Q: The target is bacterial small ribosomal subunit protein bS16: MTMIRMTRMGRKKKPFYRIVVTDSRKRRDGGWIEAIGHYNPVSENKELTLDEERLNYWLSVGAQMSPTVKRLAGKK

The starting minibinder is: GEEELRREVEEVERAAERLVRGQRKYEEEKGQPPSAMFIVKIIIMASMIERALRASPDELEDLLQELKDFFEEMKEAVRRSQ

Predicted complex (target, then binder):
């Protein structure tokens, strides 16, 4: 199952996030299929970078999002 | 205390649901599909909520603050888009 998710990295007080595509059928501690963006909340501009073409591609081939994403975006 | 912080996480989650649903309703009224950037912000918000809900006591305060900060940014982004 291919999923778009976020991983939290960095230190306790200096977090850094990556938006990644993973395959749950593969290695649990293994690598991601692709990193498609990042978010740095401690930077001056709170930089959020996204490769929109890659996001749209993965969504078009059926990548899943978490139940929480669906609750936020969807209906009851 | 810890219980208060966990209640705040749930409160932010409910507020985020209202914000996202409101923005989607606005987009539907204008006939606009959601942008890729808005979709990713929903993913980030959801991930921060999930982490805060599962946070250990020593992580909870920091994760809640990160969530609240991002939620404020998202509210501003929604305001500017309308």
């Amino acid at each position: 199952m291919t999923m778009i998710r976020m991983t939290r990295m960095g230190r306790k007080k200096k977090p850094f996030y990556r938006i990644v595509v993973t395959d749950s059928r593969k290695r649990r501690d293994g690598g991601w299929i692709e990193a498609i963006g990042h978010y740095n909340p401690v930077s001056e501009n709170k930089e959020l970078t996204l490769d929109e073409e890659r996001l749209n591609y993965w969504l078009s081939v059926g990548a899943q999002m978490s139940p929480t994403v669906k609750r936020l975006a969807g209906k009851k | 205390g810890e219980e208060e912080l966990r209640r705040e996480v749930e409160e932010v989650e409910r507020a985020a649901e209202r914000l996202v649903r409101g923005q989607r309703k606005y987009e539907e009224e204008k006939g606009q599909p959601p942008s890729a950037m808005f979709i990713v912000k929903i993913i980030i918000m959801a991930s921060m909520i999930e982490r805060a809900l599962r946070a250990s006591p020593d992580e909870l305060e920091d994760l809640l603050q990160e969530l609240k900060d991002f939620f404020e940014e998202m509210k501003e982004a929604v305001r500017r888009s309308q």

A: Every structure and outcome here comes from computed predictions, not from measurement.

Q: The binder's Phe70, in helix 3, rests against target Tyr39. Does Phe70Tyr improve the predicted affinity?

A: No, predicted affinity is about steady, so the start remains the running best. Tyrosine still meets Tyr39, and its added hydroxyl seems to offer little.

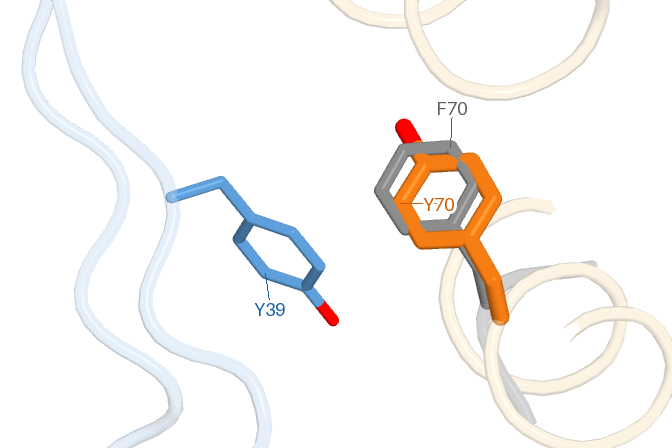
Phe70Tyr beside target Tyr39, with the old side chain gray, the new one orange and the target residue blue. Dashes in these pictures mark polar contacts in a single prediction; only those that persist from model to model count as bonds in the text.

Q: With Phe70Leu, which removes that ring from beside target Tyr39, is the binder predicted to become less sticky?

A: Yes, less sticky in the model, so Phe70 stays. Leucine only grazes Tyr39, and binder Ile39 loses target Leu55. Contacts gained elsewhere apparently do not compensate.

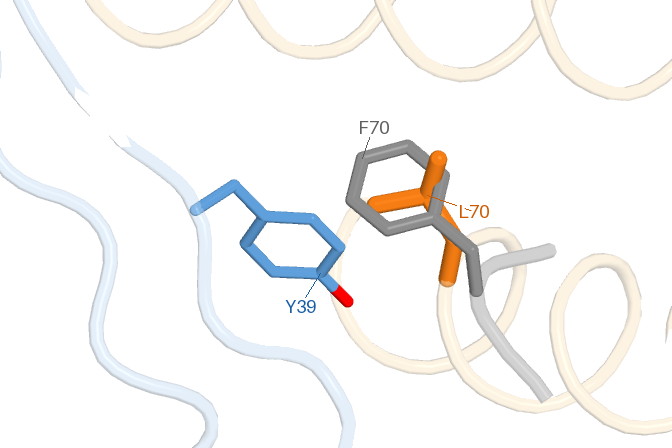
Phe70Leu beside target Tyr39.

Q: Binder Ala46, in helix 2, sits against target Thr68 and Val69. What does Ala46Asn do to the strength of the complex?

A: It is predicted to weaken it greatly, and the swap is dropped. The mutant has no reliable bound arrangement. A larger, polar side chain probably cannot fit where the methyl group sits.

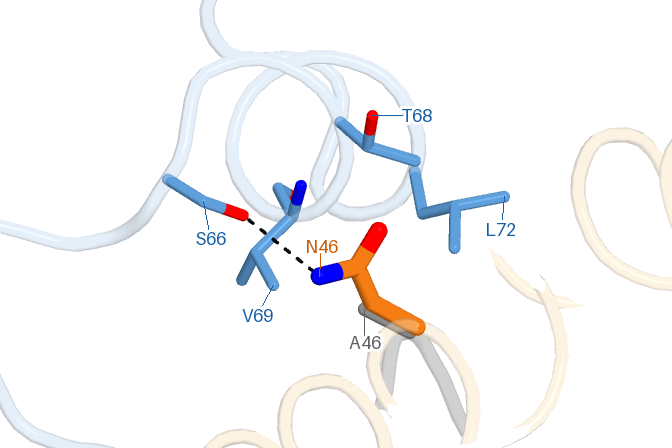
Ala46Asn with target Ser66, Thr68, Val69 and Leu72.

Q: Binder Glu13, in helix 1, forms a salt bridge with target Arg71. Binder Glu73, in helix 3, forms one with target Lys46 and hydrogen-bonds to target Tyr39. Is Glu13Asp + Glu73Leu affinity-enhancing, affinity-reducing or neutral?

A: Affinity-enhancing, by prediction, and this mutant becomes the running best. Asp13 keeps the bridge, Leu73 lies against Lys46, and binder Arg21 gains a hydrogen bond to the backbone of target Arg71. Leucine may suit the lysine's hydrocarbon stem, but neither swap can be credited alone.

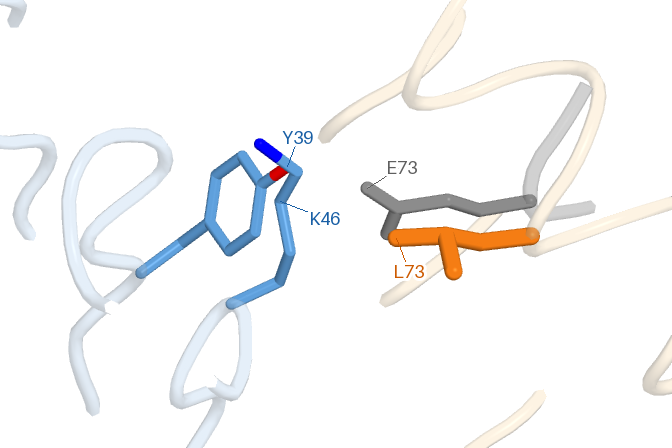
Glu73Leu with target Tyr39 and Lys46.

Q: In binder helix 2, Ala36 touches target Glu52 and Val40 touches target Leu50. Is Ala36Ile + Val40Glu worth synthesizing if my goal is tighter binding?

A: No, it is expected to bind far worse, and the model cannot place it with confidence. Burying a charge against leucine is a likely cost, though the bulkier isoleucine could also crowd the site.

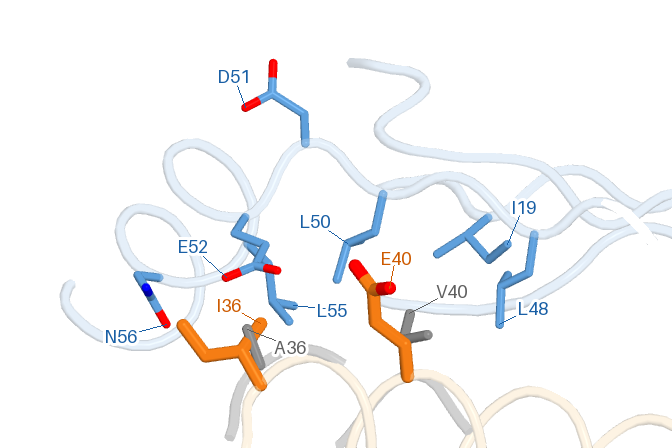
Ala36Ile + Val40Glu laid onto the earlier design's pose, with target Ile19, Leu48, Leu50 and Glu52.

Q: In binder helix 3, the backbone of Asp58 hydrogen-bonds to target Lys12. Binder Glu66 pairs with target Arg8, touches Pro15 and hydrogen-bonds to Tyr17. Does Asp58Leu + Glu66His improve affinity?

A: No, predicted affinity drops sharply, and neither swap is kept. Leu58 has no lasting target contact, and His66 retains only Pro15. Losing the glutamate's polar partners may explain it, though the two swaps are not separated here.

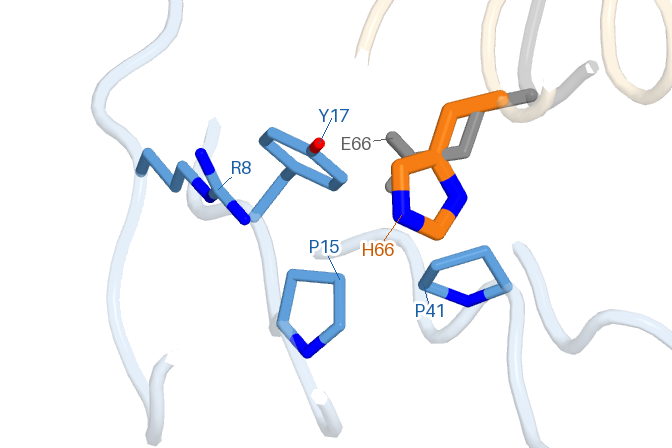
Glu66His with target Arg8, Pro15, Tyr17 and Pro41.

Q: Binder Phe70 still leans on target Tyr39. With Phe70Ile, does the binder become less sticky?

A: No, it is predicted to become stickier, and Ile70 joins the running best. It hardly reaches Tyr39, but binder Val20, Ile43 and Met48 gain target Ala73, Val69 and Met6 respectively, while some other contacts lapse. The binder may settle differently. Local contacts do not explain why isoleucine helps where leucine, in the starting background, hurts.

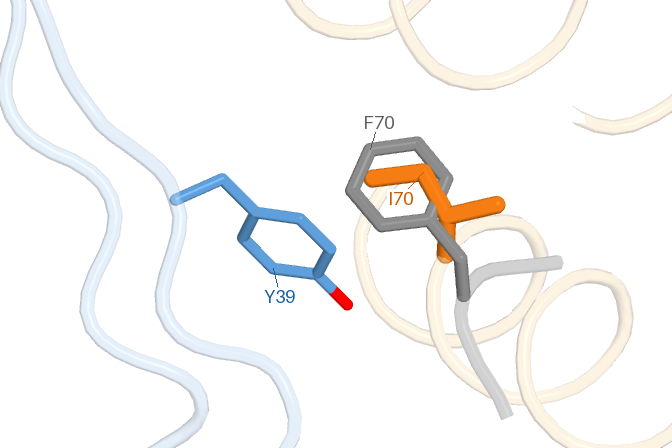
Phe70Ile beside target Tyr39.

Q: Binder Glu17, in helix 1, forms a salt bridge with target Arg71 and touches Leu72, while binder Glu66 hydrogen-bonds to target Tyr17. What does Glu17Tyr + Glu66Ile do to the strength of the complex?

A: It weakens the modelled complex severely, so the running best stands. No trustworthy pose emerges. Both swaps remove carboxylates with polar partners, a plausible cost, but their shares are unknown.

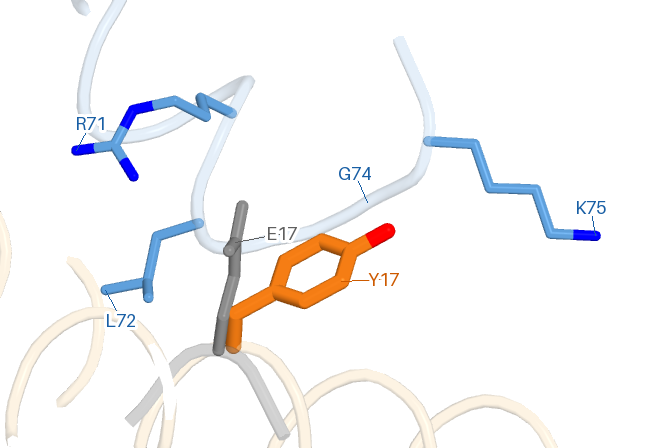
Glu17Tyr with target Arg71, Leu72, Gly74 and Lys75.

Q: How would you classify Glu66Val alone, which replaces that hydrogen-bond partner of target Tyr17?

A: Strongly affinity-reducing in the prediction, so Glu66 stays. Valine touches Tyr17 but cannot hydrogen-bond to it, and binder helix 2 loses contacts with target Met6, Leu55 and Met65. This suggests that the carboxylate matters, in keeping with both double mutants that remove it.

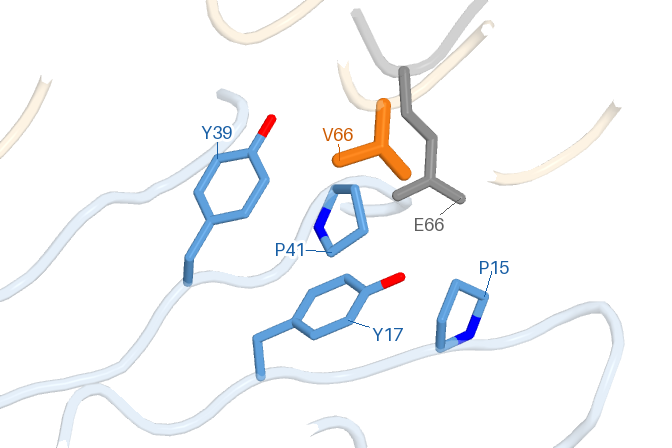
Glu66Val with target Pro15, Tyr17, Tyr39 and Pro41.

Q: In binder helix 2, Glu50 hydrogen-bonds to target Ser66 and Thr68, and Arg51 to the backbone of target Met6. Is Glu50Ala + Arg51Asp worth making for tighter binding?

A: No, it is predicted to bind worse. Ala50 only brushes Thr68, and Asp51 makes no consistent contact. Both are probably too short to reach the old partners, and either could account for the loss.

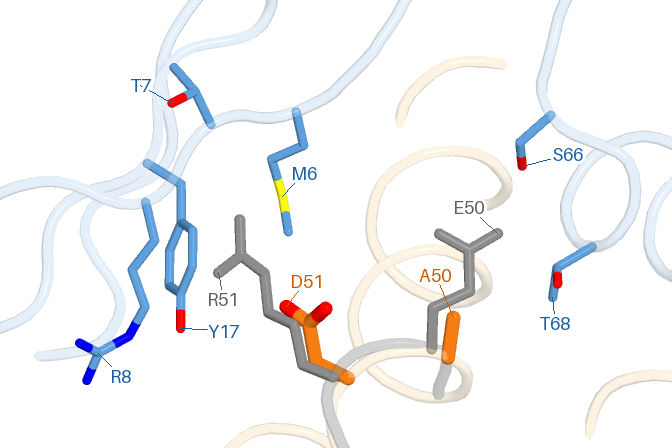
Glu50Ala + Arg51Asp with target Met6, Arg8, Ser66 and Thr68.

Q: Binder Glu59, in helix 3, has no stable contact with the target. Can you tell me whether Glu59Ile improves affinity?

A: It does not: computed affinity falls steeply, and Glu59 stays. Isoleucine reaches target Lys12, but binder Arg51 loses its bond to target Met6, and packing thins at target Tyr17 and Leu72. The new contact may shift the binder, or the lost negative charge may matter near this basic loop.

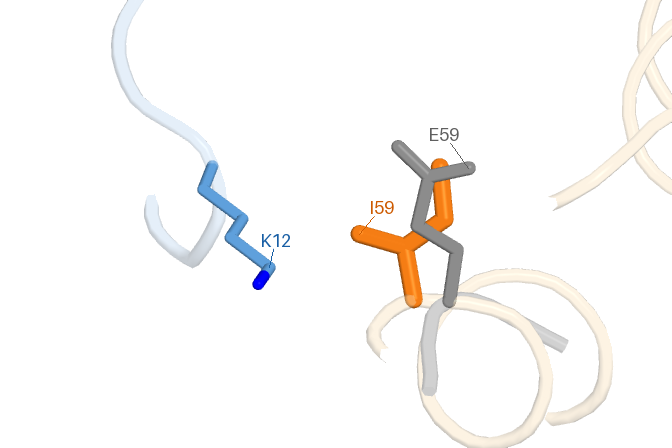
Glu59Ile beside target Lys12.

Q: Binder Arg24, in helix 1, just skims target Ala73. Does Arg24Leu make the binder less sticky?

A: No, the model makes it stickier, and Leu24 is carried forward. Leucine settles against Ala73, probably a better match for that small nonpolar surface. Binder Arg21 also engages target Arg71 and Gly74, and binder Ile43 regains target Ile4, although a few other contacts go.

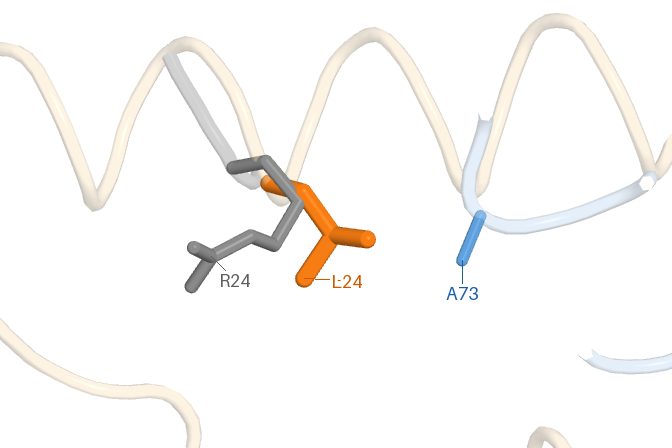
Arg24Leu beside target Ala73.

Q: Binder Glu50 still hydrogen-bonds to target Ser66 and Thr68. What does Glu50Gln do to the strength of the complex?

A: Nothing notable is predicted, so Glu50 stays. Glutamine keeps the bond to Thr68 but not the one to Ser66, which suggests that neither the charge nor the Ser66 bond is essential.

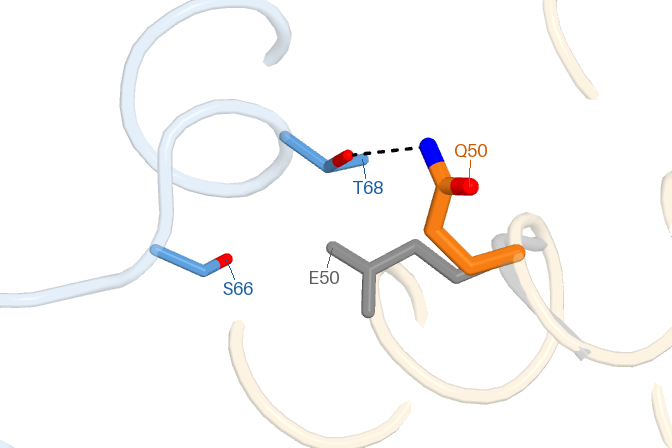
Glu50Gln with target Ser66 and Thr68.

Q: Binder Leu73 now lies against target Tyr39 and Lys46. Is Leu73His affinity-enhancing, affinity-reducing or neutral?

A: Affinity-reducing, as modelled, and it is not kept. Histidine holds Lys46 but loses Tyr39, and binder Asp69 no longer nestles against Lys46. The more polar ring probably covers this patch less well than leucine.

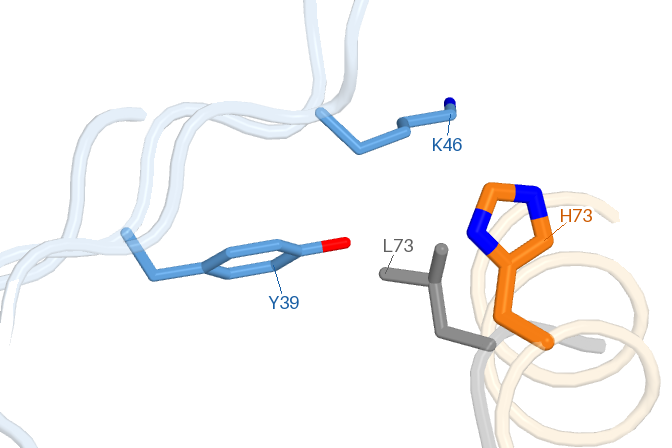
Leu73His with target Tyr39 and Lys46.

Q: Binder Ile43, in helix 2, fits against target Ile4 and Met65. If I want tighter binding, is Ile43Thr worth synthesizing?

A: No, predicted binding is far worse. Threonine makes only glancing contact with target Ile4 and Val69. It likely underfills this hydrophobic site while bringing a hydroxyl into it.

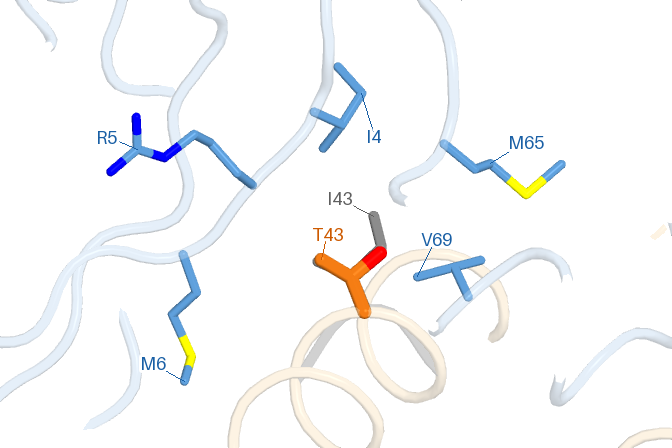
Ile43Thr with target Ile4, Met6, Met65 and Val69.

Q: Next along the binder, Ile44 contacts target Met6, Ile19, Tyr39 and Leu48. Does Ile44Phe improve affinity?

A: No, predicted affinity drops a long way, so Ile44 stays. The ring keeps those partners and adds target Tyr17, but binder Arg51 loses its hold on Met6, and binder Glu66 its packing against Tyr17. The extra bulk seems to displace useful neighbours.

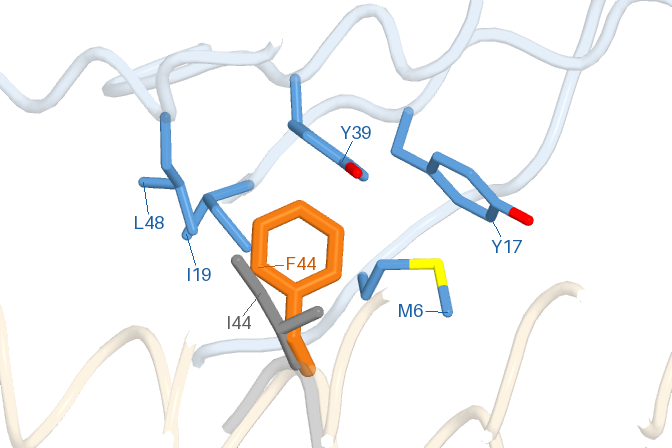
Ile44Phe with target Met6, Tyr17, Ile19, Tyr39 and Leu48.

Q: Binder Glu17 pairs with target Arg71 and touches Leu72. With Glu17Ala, does the binder become less sticky?

A: No, it is about equally sticky in the prediction, and the running best is unchanged. Alanine still touches Leu72, and binder Arg21 gains a hydrogen bond to that residue's backbone. The salt bridge looks dispensable, perhaps because binder Asp13 also pairs with Arg71.

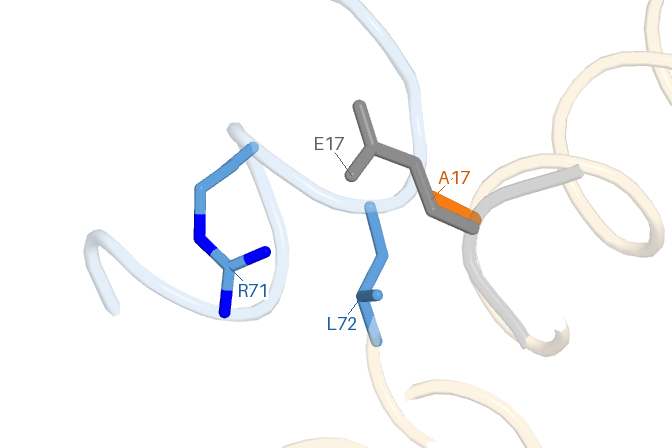
Glu17Ala with target Arg71 and Leu72.

Q: Which design is best overall?

A: The one carrying Glu13Asp + Arg24Leu + Phe70Ile + Glu73Leu, which has a confidently modelled interface and is predicted to bind far better than the start: GEEELRREVEEVDRAAERLVRGQLKYEEEKGQPPSAMFIVKIIIMASMIERALRASPDELEDLLQELKDIFELMKEAVRRSQ

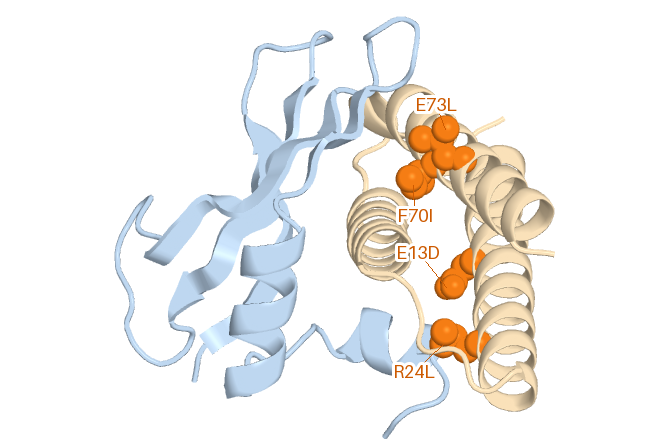
The whole final complex, with the target pale blue, the binder pale orange and the side chains that differ from the start as orange spheres.

Q: What does this target want from a binder?

A: The predictions favor a closely fitted nonpolar face on binder helix 2: Val40 against target Ile19, Leu48 and Leu50, Ile43 against target Ile4 and Met65, Ile44 against target Met6 and Tyr39, and a small Ala46 against target Thr68 and Val69.

Around that core, they favor hydrogen bonds from binder Glu66 to target Tyr17 and, less certainly, from binder Arg51 to the target's Met6 backbone and from glutamate or glutamine at binder position 50 to target Thr68. At the binder's edges, they favor Leu24 against target Ala73, Leu73 against target Tyr39 and Lys46, and isoleucine at 70, while position 17 tolerates alanine.

They disfavor the polar swaps at binder positions 43 and 46, a bulky ring at 44, histidine at 73, loss of the carboxylate at 66 and probably a charge at 40. They also favor keeping Glu59 over isoleucine, even though it has no steady partner on the target.